Q: What surface does this minibinder cover on its target, human Placenta-specific protein 9?

The target sequence is: AEPFSPPRGDSAQSTACDRHMAVQRRLDVMEEMVEKTVDHLGTEVKGLLGLLEELAWNLPPGPFSPAPDLLGDGF

The starting binder, 94 residues long, is: SPRAGWEEISRRWLAGVARAVGLLPDPESRREGRAAYRELQRVVAGGPDTRADFEEIMRIIAAVFKLNADATPFLARKYRAIARHTEAMIRAWQ

Modelled complex:
């Protein structure tokens, strides 16, 4: 059975509903901000990996190979 | 030169990892993330110049994003995608 019926035109019920909606909106805003930050990180990581690959594969053979190009001179 | 480009890339990597660690929601995961960040700092400061050095850096980065995924369920898919992309690059380097 319904333990409580909404009061007719009761501002207390309206206030409680408004408070719930306000809390939900703040939570939604916080989650959206974090999600946008993560999207940016994902884009930045992909870009940085592309730059790293470009550095690795555009080098002359030898300097960036498993054999160190640092033969003491670049290290 | 590759070393000049690396300085810029490494600075951006450190900033990105620090930002990801800052998003960790609980003290234990944040402690783990900061430990990974310190390890990244050490490898970067050592002047990486072999493929293995760069693979270690990418492994650390992937581990941070996996940690974020485990700690943040509502964004886990996005975090895991970042980690998986990083790991795919490691495989391509081998």
């Amino acid at each position: 059975a319904e333990p409580f019926s909404p009061p007719r035109g009761d501002s207390a019920q309206s206030t409680a509903c408004d408070r719930h909606m306000a809390v939900q909106r703040r939570l939604d805003v916080m989650e959206e901000m974090v999600e946008k930050t993560v999207d940016h990180l994902g884009t930045e990581v992909k870009g940085l990996l592309g730059l790293l690959e470009e550095l690795a594969w555009n080098l002359p053979p030898g300097p960036f190979s498993p054999a160190p190009d640092l033969l003491g001179d670049g290290f | 030169s590759p070393r000049a480009g690396w300085e810029e890339i490494s600075r951006r990597w450190l900033a990105g990892v620090a930002r990801a660690v800052g998003l960790l929601p609980d003290p234990e995961s944040r402690r783990e993330g900061r430990a990974a960040y310190r390890e990244l700092q050490r490898v970067v400061a050592g002047g990486p110049d072999t493929r293995a050095d760069f693979e270690e850096i990418m492994r650390i980065i992937a581990a941070v994003f996996k940690l974020n995924a485990d700690a943040t369920p509502f964004l886990a898919r996005k975090y895991r995608a970042i980690a998986r992309h990083t790991e795919a690059m490691i495989r391509a380097w081998q």

A: The modelled site runs along a helical stretch of the target and into the loop beyond, although the starting binder has no reliable placement. Every structure and effect on binding here comes from computation rather than experiment. Each mutant is built on the best design so far, the reference.

Q: Binder H85 and W93 sit in helix 4, with no dependable contacts to go on. What is the predicted effect of H85R/W93L on complex formation?

A: Complex formation is predicted to be favoured, and this mutant becomes the reference. R85 lies against target K46 and L49, while L93 grazes target W57. Arginine's long stem may pack well enough to offset the like charge of K46, but either mutation could be responsible.

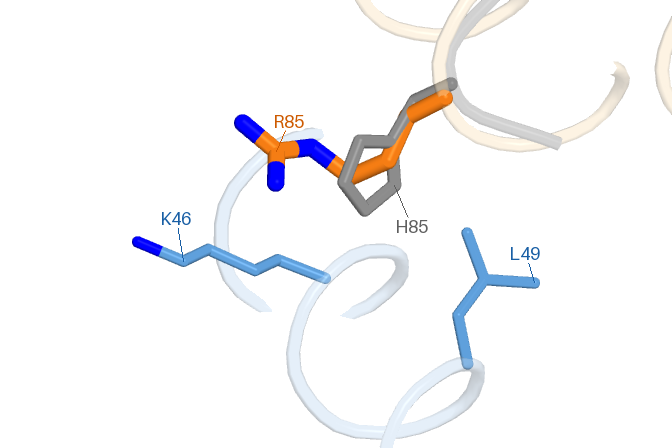
H85R beside target K46 and L49, with the old side chain gray, the new one orange and target residues blue. Throughout, dashed lines are the polar contacts of just the one model drawn; the description keeps to bonds found in a majority of the models.

Q: Binder P2, in the opening loop, rests on target N58. Would P2L make a stronger or weaker candidate?

A: Probably weaker, the prediction suggests, so the reference stays. The binder loses its reliable placement, leaving no contacts to explain why.

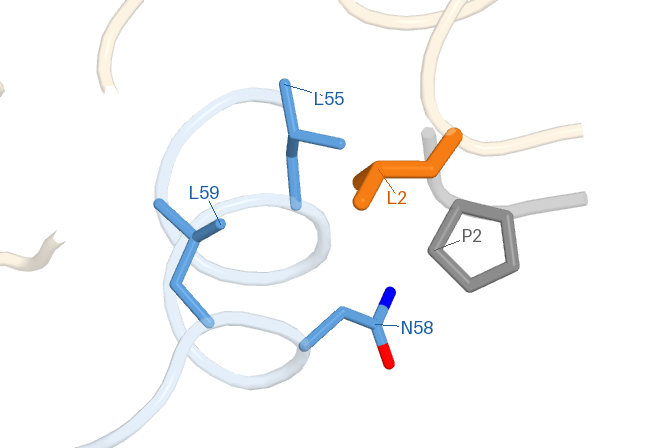
P2L with target L55, N58 and L59.

Q: Does P2E, replacing that same proline against target N58, do anything to binding?

A: Not really; it is predicted to be neutral and is not kept. E2 lies along target S65, P66 and A67, hydrogen bonding to the A67 backbone. One loop contact may simply substitute for another.

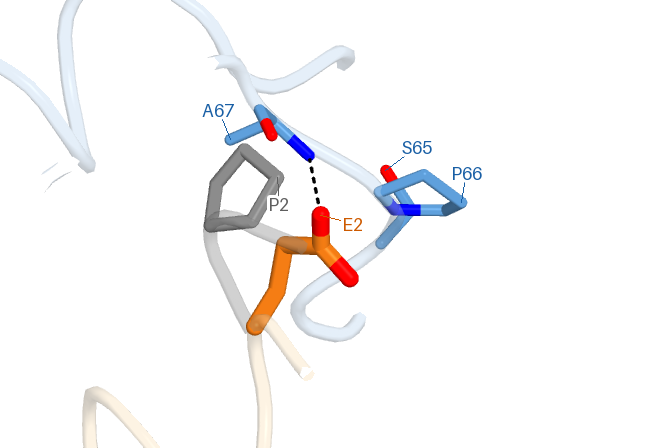
P2E with target S65, P66 and A67.

Q: Binder A36, in helix 2, has no lasting target contact. Is P2E/A36L an improvement?

A: No, it is predicted to be on par, and the reference stands. Neither new residue holds on to the target, which suggests that the earlier E2 contacts are incidental.

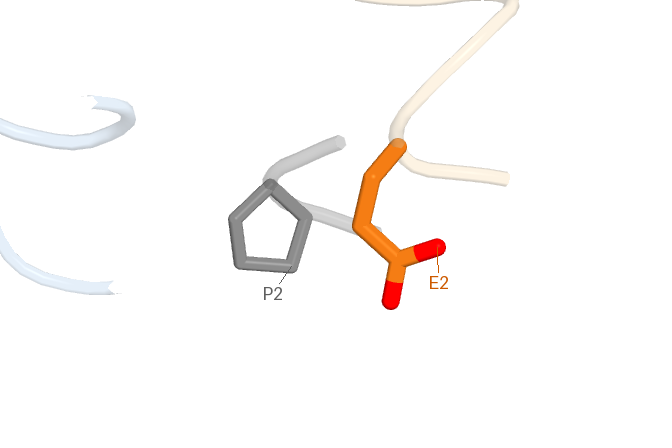
P2E, with no target residue near enough to draw.

Q: Binder R12, in helix 1, leans on target L48, as P2 does on target N58. Would P2I/R12L bind better or worse?

A: Worse than the reference, by prediction, with no trustworthy placement. A branched hydrophobic residue may suit position 2 poorly, as P2L hints, but losing the arginine could also matter.

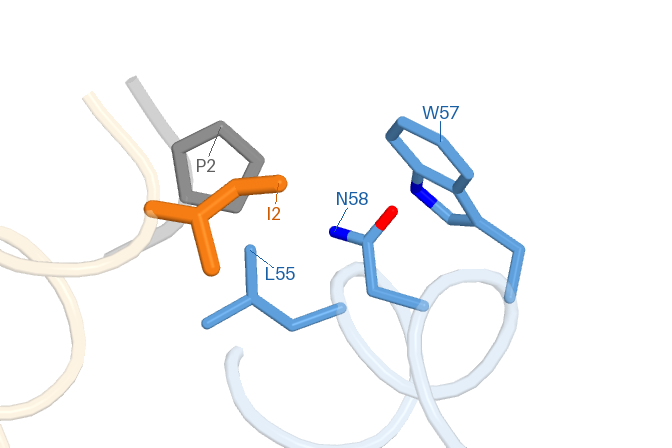
P2I with target L55, W57 and N58.

Q: In binder helix 4, I82 meets target G42 and V45, and M89 meets target L49 and E53. How does I82N/M89W affect complex formation?

A: It is predicted to be disfavoured, and the binder's position becomes uncertain. Polar asparagine may suit the nonpolar patch poorly, or tryptophan may be too bulky; the pair cannot separate these ideas.

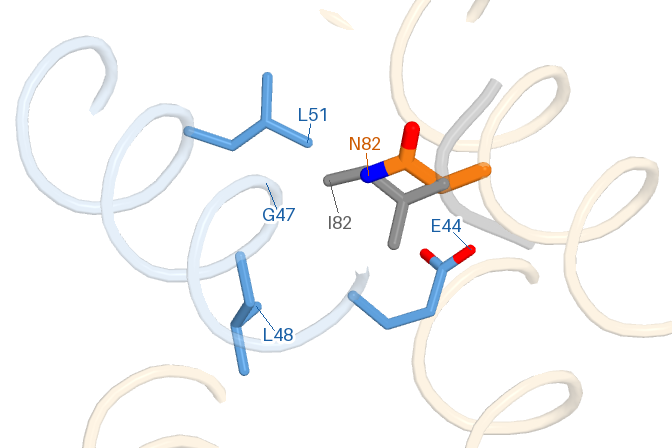
I82N with target E44, G47, L48 and L51.

Q: Binder A92, near the end of helix 4, makes no consistent contact. Is A92K a stronger or weaker candidate?

A: Far stronger in the prediction, and it becomes the reference. K92 reaches target E53 and forms a salt bridge, plausibly because lysine supplies the length and charge that alanine lacks. Binder R51 also gains contact with target L59 and a backbone hydrogen bond with target P60.

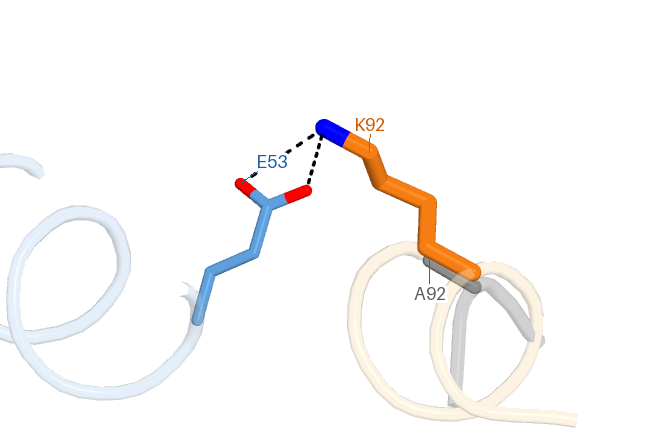
A92K with target E53.

Q: Binder W13, in helix 1, covers target V45, L48 and L49. R51, in helix 3, lies along target W57, L59, P60 and P61, hydrogen bonding to that loop's backbone. Does W13M/R51L change binding?

A: Yes, it is predicted to weaken it greatly. M13 only brushes target L48 and L52, and L51 touches target A56 and L59 without the hydrogen bonds. A looser hold on the target loop is a plausible cause, though neither mutation is isolated.

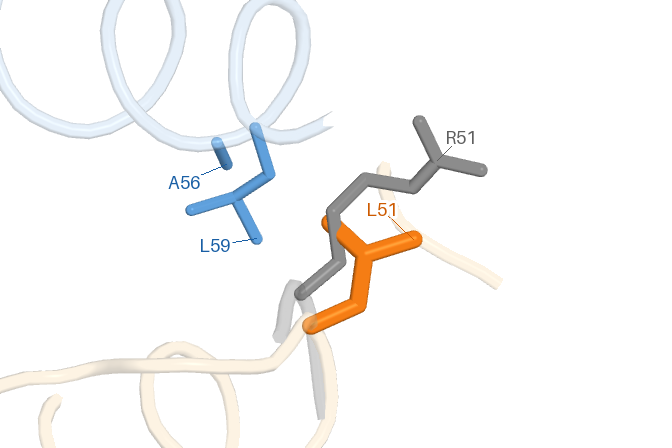
R51L with target A56 and L59.

Q: Binder I9, in helix 1, touches target L51 and L55, a turn from W13 and its hydrophobic patch. Is I9Q/W13M an improvement?

A: No, it is a predicted step backward. Q9 keeps only target L51, and M13 only target L48. Polar glutamine may be a poor partner for these leucines, though both positions lose packing.

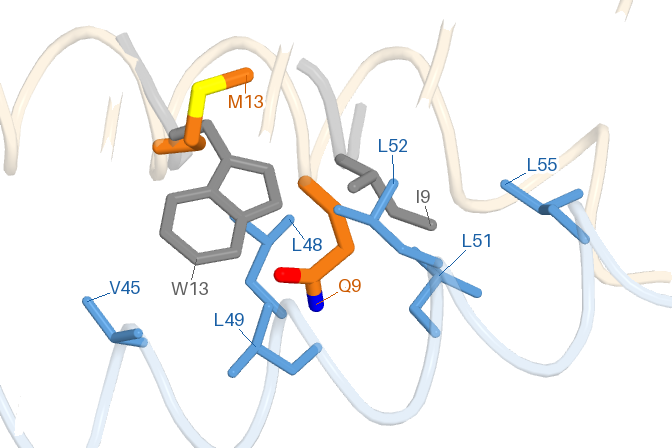
I9Q/W13M with target V45, L48, L49, L51, L52 and L55.

Q: I9Y/T86H changes that isoleucine along with binder T86, which skims target V45 and L49 from helix 4. Would it bind better or worse?

A: Worse than the reference, as modelled. Y9 meets target L48 and L51, and H86 settles against target V45 and L49. The larger rings may disturb their neighbours, since binder W6 loses target L52 and W13 loses target V45.

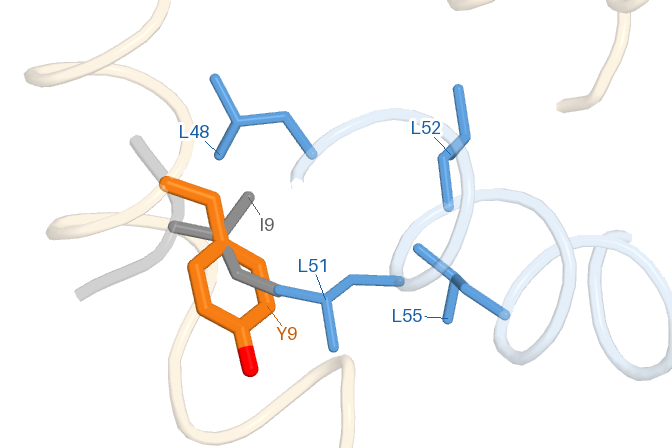
I9Y with target L48, L51, L52 and L55.

Q: Binder loop residue D49 grazes target L59 and P60, while K78, in helix 4, forms salt bridges with target E35 and D39. What does D49Y/K78H do to complex formation?

A: It is predicted to be strongly disfavoured, with no dependable placement. Histidine is shorter than lysine and mostly uncharged, so it probably cannot sustain those bridges, though the tyrosine may share the blame.

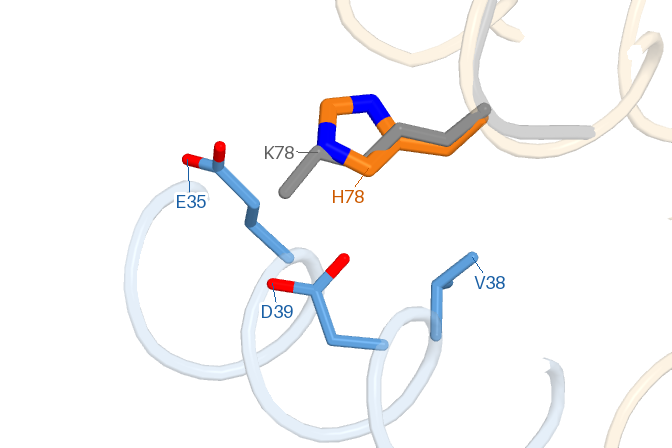
K78H with target E35, V38 and D39.

Q: Binder R12 now bridges to target E44 besides touching L48, and M89 rests on target L49 and E53. Is R12N/M89H a stronger or weaker candidate?

A: Weaker, it seems from the prediction. N12 keeps target L48 but loses the salt bridge, while H89 touches target L49 and hydrogen bonds to E53. That bond may not repay the loss of a charge pair and methionine's flexible packing.

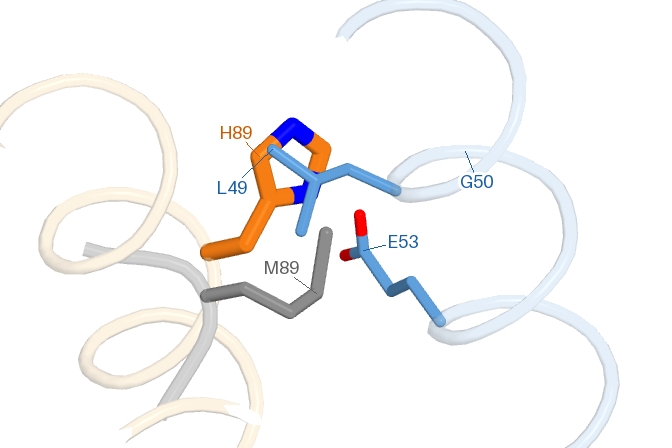
M89H with target L49, G50 and E53.

Q: Does D49K, at the binder's light contact with target L59 and P60, do anything to binding?

A: Not really; the prediction is neutral, and the reference stays. K49 skims the same residues, so charge seems to matter little there.

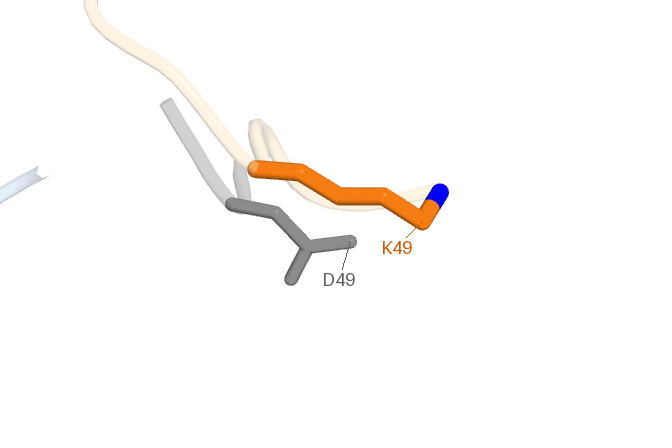
D49K, with no target residue near enough to draw.

Q: Binder G16, in helix 1, scarcely reaches target L41, and E55, in helix 3, has no regular contact. Is G16I/E55V an improvement?

A: Yes, a predicted improvement, and both mutations enter the reference. I16 nestles against target L41, E44 and V45, while V55 still has no lasting partner. Isoleucine likely fills space that glycine leaves empty and may steady the helix, although its effect is not isolated.

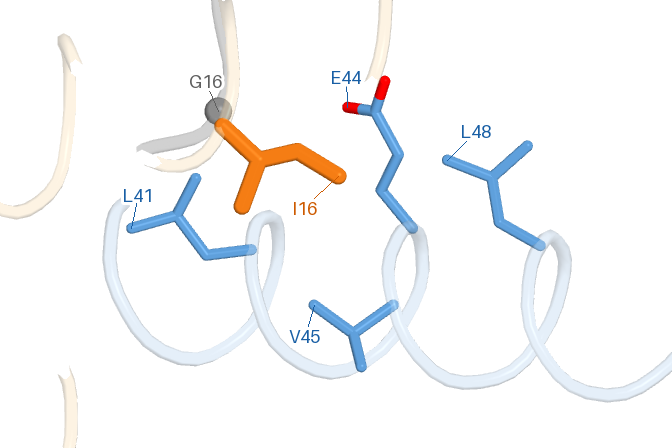
G16I with target L41, E44, V45 and L48.

Q: Binder loop residue T50 brushes target L59, P60 and P61, and M89 now contacts target L49, L52 and E53. Would T50W/M89K bind better or worse?

A: Worse than the reference, by prediction. W50 spreads along target L59 through F64 and hydrogen bonds to the P60 backbone, while K89 touches target L49 and bridges to E53. But the binder shifts, and its K92 loses target E53, so the new contacts may displace better ones.

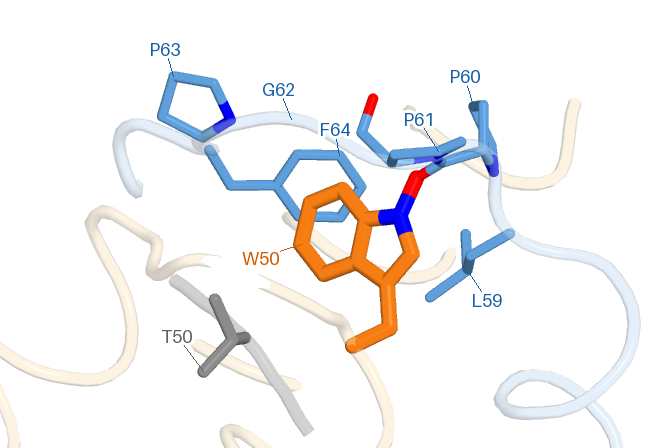
T50W with target L59 through F64.

Q: Binder loop residue L75 touches target V34 and E35, and W13 still covers target V45, L48 and L49. How does W13A/L75Q affect complex formation?

A: It is predicted to leave it about unchanged, and is not kept. A13 just reaches target L48, and Q75 meets target E35 and V38. Binder I16 picks up target L48 and I9 picks up target L52, perhaps compensating for the missing ring.

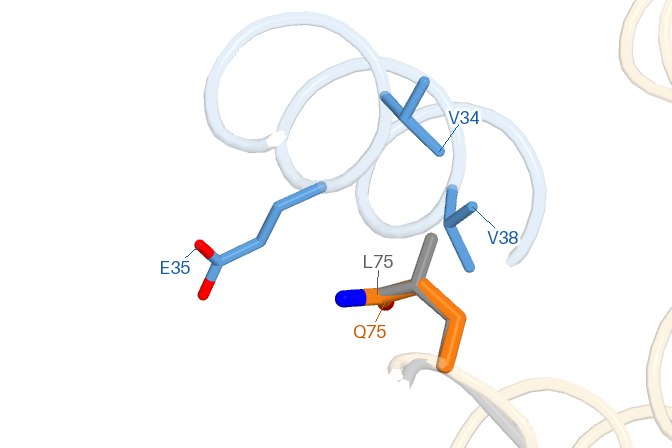
L75Q with target V34, E35 and V38.

Q: S10L/W13A replaces that tryptophan and binder S10, a helix 1 residue without a steady partner. Stronger or weaker?

A: Neither; it is modelled as equivalent, so the reference holds. L10 finds no lasting contact, and A13 again grazes target L48. The tryptophan appears dispensable, at least with I16 present.

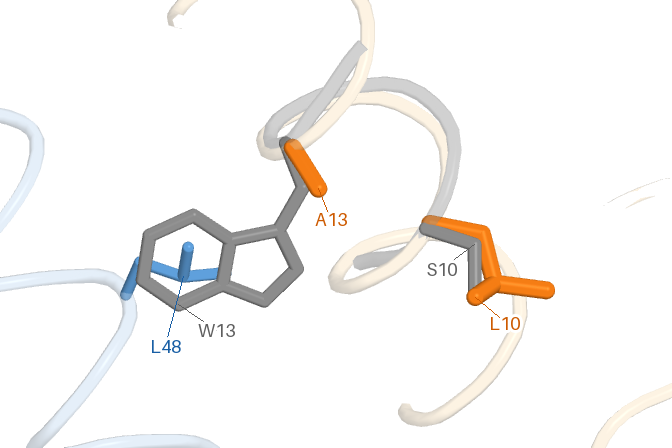
S10L/W13A with target L48.

Q: In the binder's loops, R3 has no consistent contact and F74 lies against target E31. Does R3A/F74R change binding?

A: Not really; it is predicted to be neutral and is not kept. A3 remains unengaged, while R74 keeps target E31 and adds a salt bridge. At this end of the site, competition from water may leave the bridge worth little.

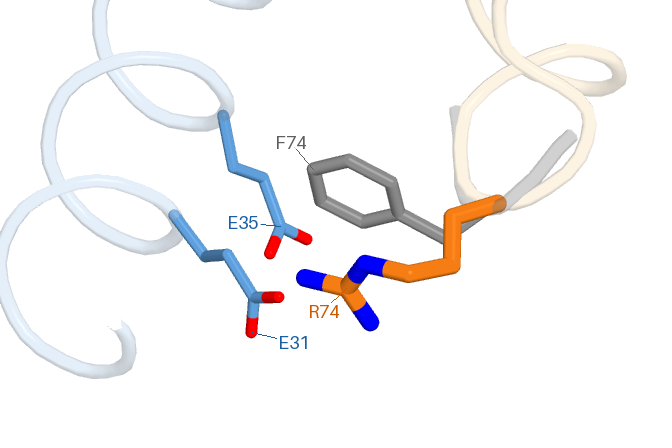
F74R with target E31 and E35.

Q: Which design comes out best overall?

A: The one carrying G16I/E55V/H85R/A92K/W93L. It is predicted to bind far better than the start, with moderate confidence in its interface.

Its sequence is: SPRAGWEEISRRWLAIVARAVGLLPDPESRREGRAAYRELQRVVAGGPDTRADFVEIMRIIAAVFKLNADATPFLARKYRAIARRTEAMIRKLQ

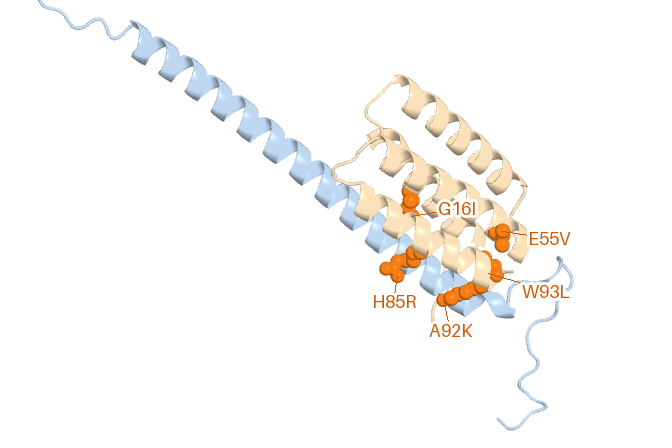
The whole final complex, with the target pale blue, the binder pale orange and side chains that differ from the start as orange spheres.

Q: What does this target want from a binder?

A: The predictions favour hydrophobic cover along the target's helical stripe of valines and leucines. Binder W6, I9, W13 and I16 supply it from helix 1, F54, M58 and F65 from helix 3, and Y79, I82 and M89 from helix 4. They also favour long, positive side chains beside that stripe: K78 for target E35 and D39, R12 for target E44 and, most clearly, K92 for target E53. Binder R85 adds packing on target K46 and L49, and R51 on target L59.

They lean against polar or bulky replacements at binder positions 9, 82 and 89, and against giving up R12, R51 or K78, though that evidence comes from paired mutations. Position 13 tolerates alanine with I16 present, and position 49 tolerates either charge. Extra contacts with the target loop bring no predicted gain here, especially when the binder shifts and K92 loses its partner.